# Shaping a minibinder's interface with a fumarylacetoacetase-like protein

The surface this binder covers is a patchwork of strands, short helices and loops, with hydrophobic side chains lying among polar and charged ones. It belongs to a fumarylacetoacetase-like C-terminal domain-containing protein from Gallibacterium. The binder is an 81-residue protein with four helices.

Target sequence: MTQTSLAKQVVETCTTAAPSVFAIALNSREQLARLDEKFNQAPYQAPPKTPVIFLQPPSTLNINGGAVVLPEGQAELRIEPHLGVVFADTTSRINQAEVFNHIRGFVPVNLFSLPSDDYYRPDITGRCRDGFCSIGQEINQAAVTDPDNISISISVNGQFKKKSEGNIMLRSISELIAFLSQFMTFRCGDILLVGTDDCPIIVTKNSCVETTFEQLGTVTNTVIEPAK

Starting binder: SSEERLEELIARVPDPSTAIVILIRIVQGPLLEDPAKRRKALRLLEEYVERGVKEPGSPDPAFARRVLERGREVIRAARAE

Every structure and outcome here reflects a computer's prediction of the interface rather than a laboratory measurement. Each variant carries one binder mutation and is compared with the template, the best design up to that point.

## The binder's loops and helix 3

P56Y replaces a loop proline that only grazes target T125. In silico, P56Y should sharply lower affinity for the target. The variant has no reliably predicted position on the target. So slight a contact hardly explains this, but the rigid proline may help shape the loop.

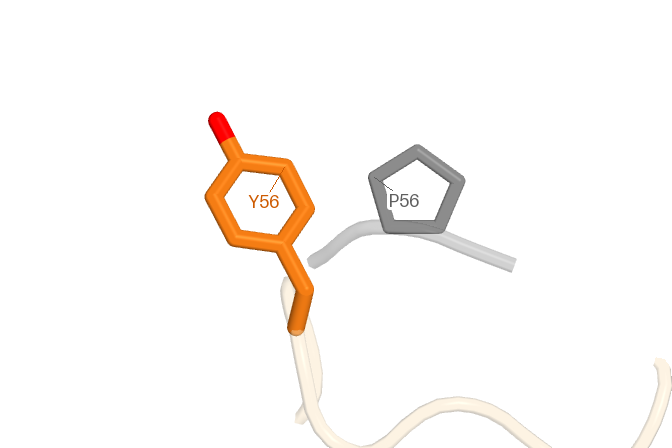
P56Y is overlaid on the template's pose, with the old side chain gray and the new one orange; target residues, blue in close-ups, are too distant to appear. Here and below, any dashes link polar atoms that lie close in one sampled model; the discussion ignores those that don't recur across predictions.

P30Y puts a large aromatic side chain in place of a loop proline resting against target S92 and T185. For the P30Y variant, binding to the target probably deteriorates severely. No dependable complex emerges, perhaps because tyrosine cannot hold the backbone as proline does.

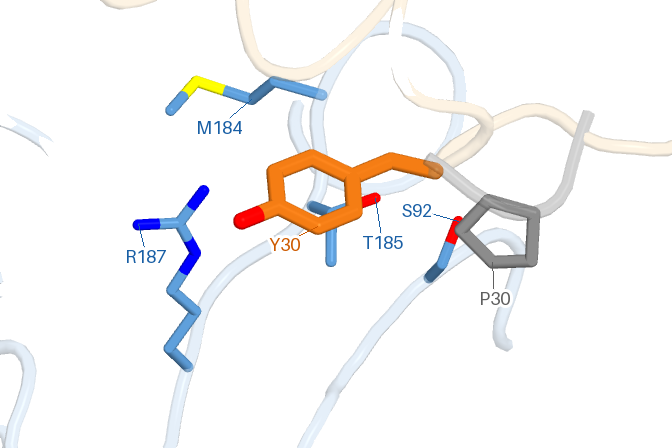
P30Y is overlaid on the template's pose beside target S92, M184, T185 and R187.

K37L, in helix 3, replaces a lysine that hydrogen-bonds to the backbone of target Q182. K37L makes predicted binding stronger, and this variant becomes the template. Leucine gives up the hydrogen bond and only brushes Q182, while binder F63 gains contact with target C14. A nonpolar side chain may better suit the neighborhood of target F183, though the contacts offer no clear explanation.

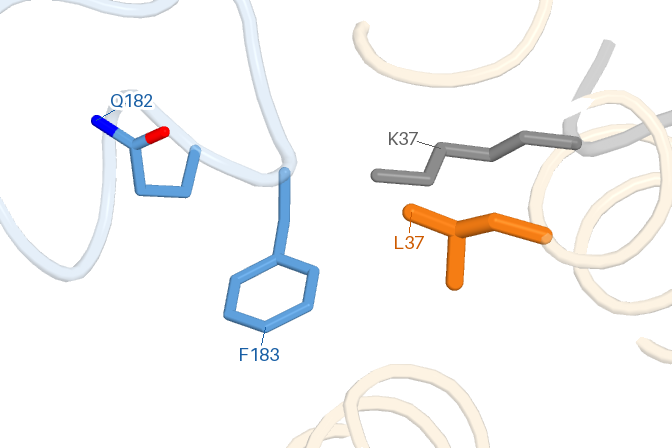
K37L is shown with target Q182 and F183.

P30A places a small side chain where the template's proline leans on target S92. According to the prediction, P30A makes the binder much worse at holding the target. Its placement becomes uncertain. Since both alanine and tyrosine fare badly, proline's constrained backbone probably matters more here than side-chain size.

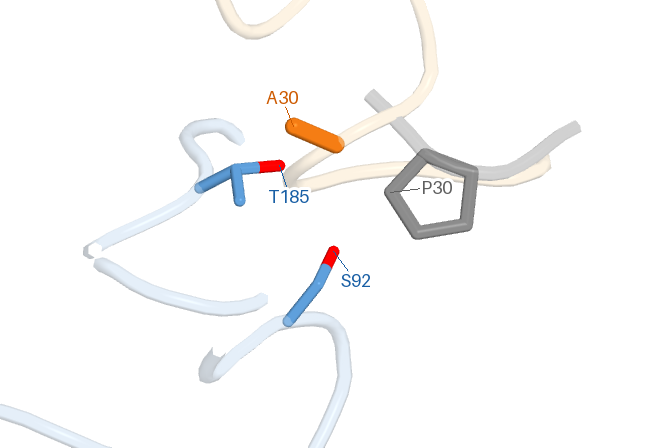
P30A is overlaid on the template's pose near target S92 and T185.

## Helix 2 and the loop that follows

R25L replaces a helix 2 arginine that forms a salt bridge with target D190 and hydrogen bonds with target S20 and the T185 backbone. For binding to the target, R25L is predicted to be very harmful. The model finds no convincing bound arrangement, plausibly because leucine's side chain supplies neither charge nor hydrogen bonds.

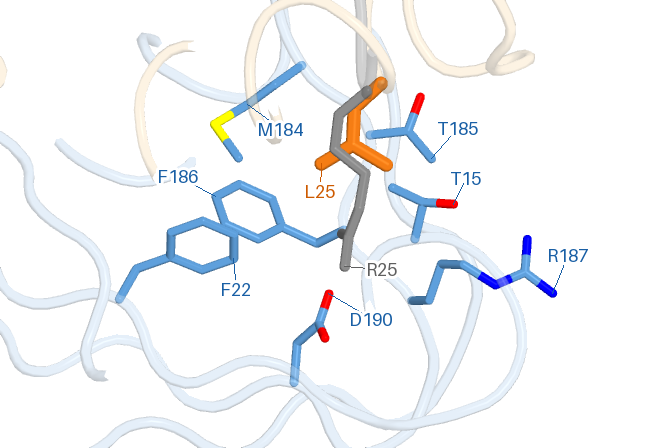
R25L is overlaid on the template's pose among target residues including F22, T185, R187 and D190.

L32R introduces a charge at a loop leucine that has no consistent contact with the target. The L32R form of the binder is expected to grip the target far less tightly. Where it would sit is unclear. Interface contacts do not account for the loss, so the leucine may support the binder's own structure.

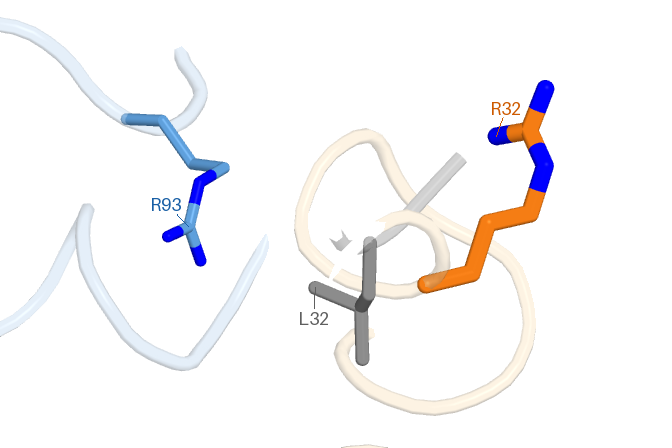
L32R is overlaid on the template's pose near target R93.

## Around target F183 and the I53 to L55 strand

L6I rearranges the branching of a helix 1 leucine lying against target F183. In silico, L6I should lower affinity for the target. Isoleucine still meets F183, so the contacts leave the difference unexplained. Branching next to the backbone may suit the helix less well.

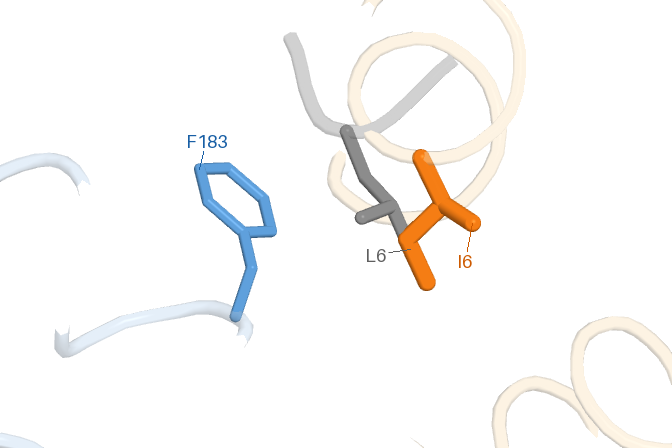
L6I is shown with target F183.

F63L shrinks a helix 4 side chain that spans target C14, L55, P57 and P58. For the F63L variant, binding to the target probably deteriorates, as modelled. Leucine reaches only P57. Binder L31 gains contact with target S92, but binder D60 loses its packing against P57, and binder R25 loses its backbone hydrogen bond to target T185. The broad aromatic ring seems to cover this patch better.

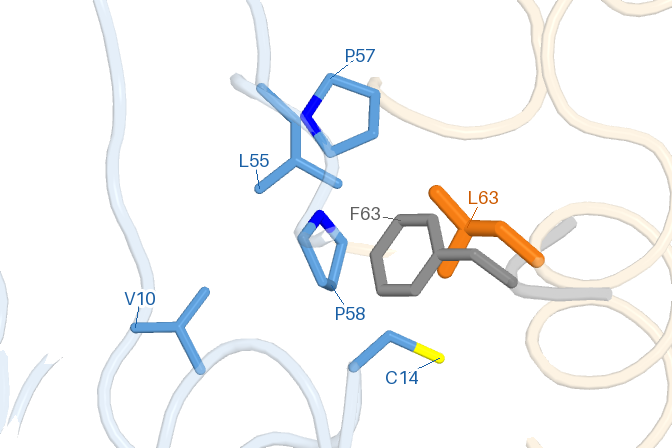
F63L is shown with target V10, C14, L55, P57 and P58.

T18W enlarges a helix 2 threonine that nestles against target F54 and L55 and hydrogen-bonds to the L55 backbone. T18W makes computed binding much weaker. The binder can no longer be placed with confidence. Tryptophan is probably too bulky for this close approach to the strand, and it lacks threonine's hydroxyl.

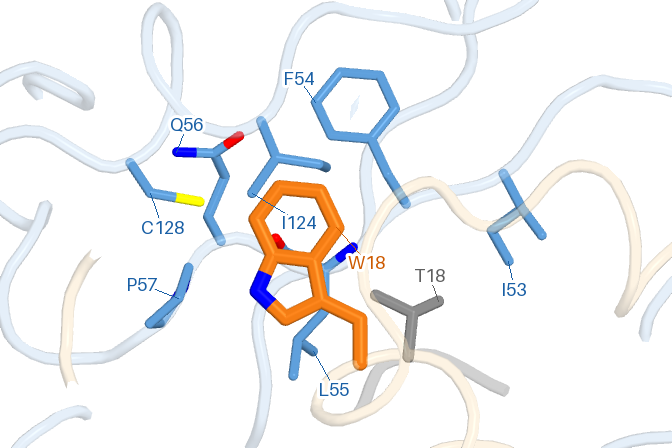
T18W is shown with target residues including I53, F54, L55 and I124.

V13M lengthens a loop valine in glancing contact with target I53. According to the prediction, V13M makes the binder worse at holding the target. Methionine settles against I53, and its backbone hydrogen-bonds to target R121. Binder I22 also gains target F22, while binder F63 loses target C14. These changes do not readily explain the decline, a reminder that added contacts need not improve a design.

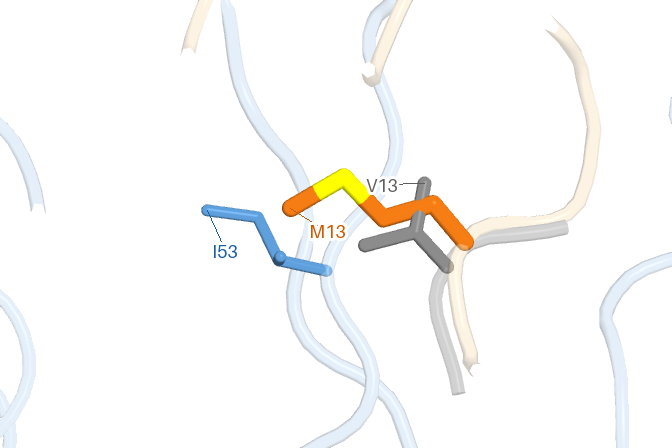
V13M is shown with target I53.

## Polar positions on helices 4 and 1

E73Y replaces a helix 4 glutamate that makes no lasting contact with the target. For binding to the target, E73Y is predicted to be essentially inconsequential, and it is not carried forward. Tyrosine finds no steady partner either, suggesting that this position lies outside the working interface.

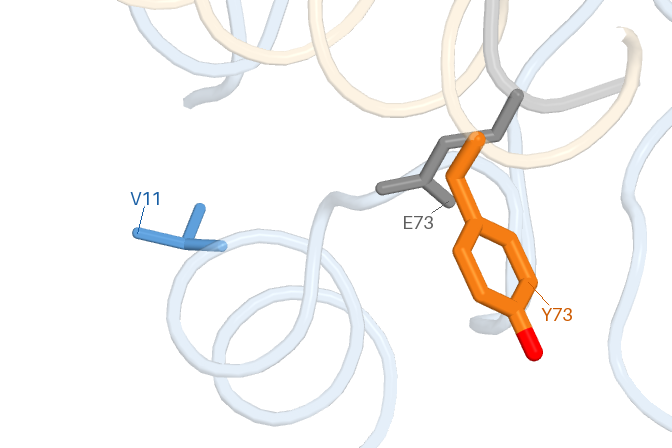
E73Y is shown with target V11.

S2E adds length and negative charge at the start of helix 1, where serine skims target F183. The S2E form of the binder is modelled as gripping the target much less tightly. Glutamate hydrogen-bonds to the backbone of the target's L6 and A7, the binder shifts, and its F63 loses target C14. The new bonds may favor a position that suits the rest of the interface poorly.

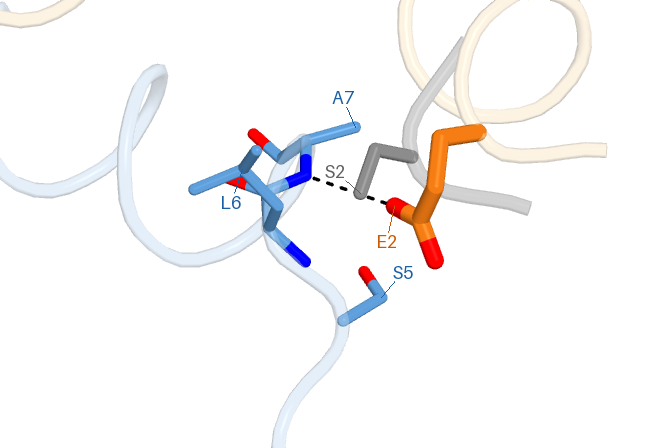
S2E is shown near target S5, L6 and A7, with the template overlaid on the variant's pose.

R12N puts a short, neutral amide in place of a helix 1 arginine that lies against target P48. In silico, R12N should greatly raise affinity for the target, and it joins K37L in the template. Asparagine meets target Y120 and hydrogen-bonds to target R121. Binder E8 gains a hydrogen bond to the target's T50 backbone, binder L9 contacts target P51, and the backbone of binder P30 bonds to target R93, although binder R25 loses a backbone hydrogen bond to target T185. Removing a long, positive side chain near R121 may relieve repulsion and let helix 1 sit more snugly.

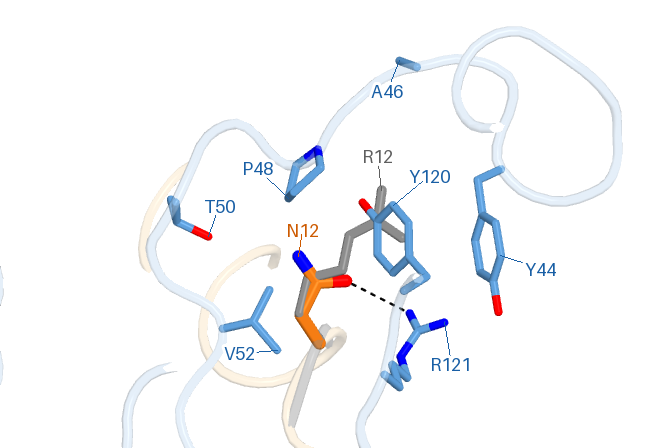
R12N is shown with target residues including P48, T50, Y120 and R121.

## Beside target D190 and R93

R25K keeps the positive charge of the helix 2 arginine, which in this template bonds to target S20, T185 and D190 and lies against target F22, M184 and R187. For the R25K variant, predicted binding to the target deteriorates. Lysine still touches F22 and M184 and remains near the like charge of R187, but the salt bridge and hydrogen bonds disappear. Binder P30 also loses its bond to target R93. Together with R25L, this suggests that the site needs arginine's reach and hydrogen-bonding guanidinium group, beyond charge alone.

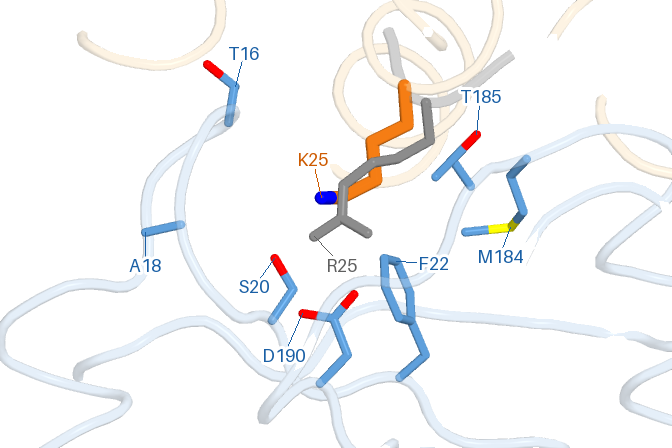
R25K is shown with target residues including S20, F22, M184, T185 and D190.

L31G removes a loop side chain that lightly touches target R93, Q182 and F183. L31G makes computed binding little different, so the template keeps its leucine. The glycine backbone takes over from binder P30 in bonding to R93, and binder R25 regains a backbone hydrogen bond to target T185. These exchanges may roughly balance, with the leucine side chain contributing little.

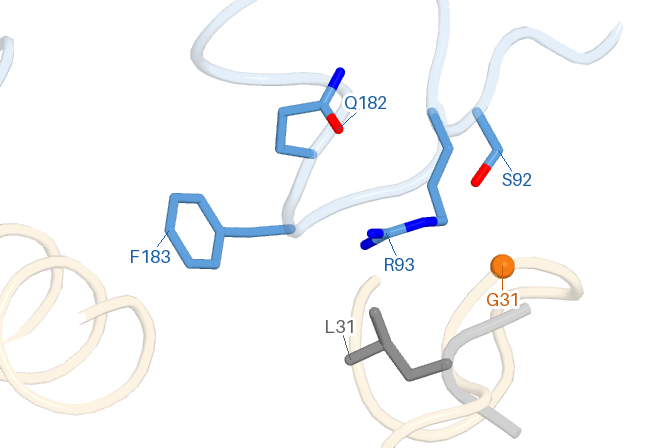
L31G is shown with target S92, R93, Q182 and F183.

## The interface as a whole

The best design in the series carries K37L and R12N, and is predicted to bind far better than the starting binder.

Final binder: SSEERLEELIANVPDPSTAIVILIRIVQGPLLEDPALRRKALRLLEEYVERGVKEPGSPDPAFARRVLERGREVIRAARAE

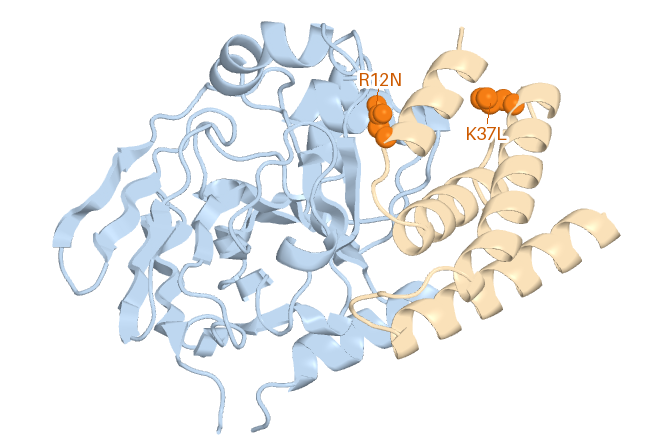
The final complex shows the target in pale blue and the binder in pale orange, with the K37L and R12N side chains as orange spheres.

The predictions favor broad hydrophobic coverage of this target. Binder L6, I26 and L37 gather around target F183, binder P14 meets target F54, P122 and I124, and binder V21 and I22 cover target F22, I53 and M184. Of these binder positions, only 6 and 37 are varied, and leucine is preferred at both. At binder position 63, the aromatic ring fares better than leucine against target L55, P57 and P58.

They also favor closely fitted polar groups on the binder: arginine at 25 for target S20, T185 and D190, compact threonine at 18 for the target's L55 backbone, and neutral asparagine at 12 beside target R121. Binder positions 31 and 73 tolerate the mutations tried. In the binder, the predictions argue against replacing the prolines at 30 and 56, placing arginine at 32 or glutamate at 2, and adding bulk at 13 or 18.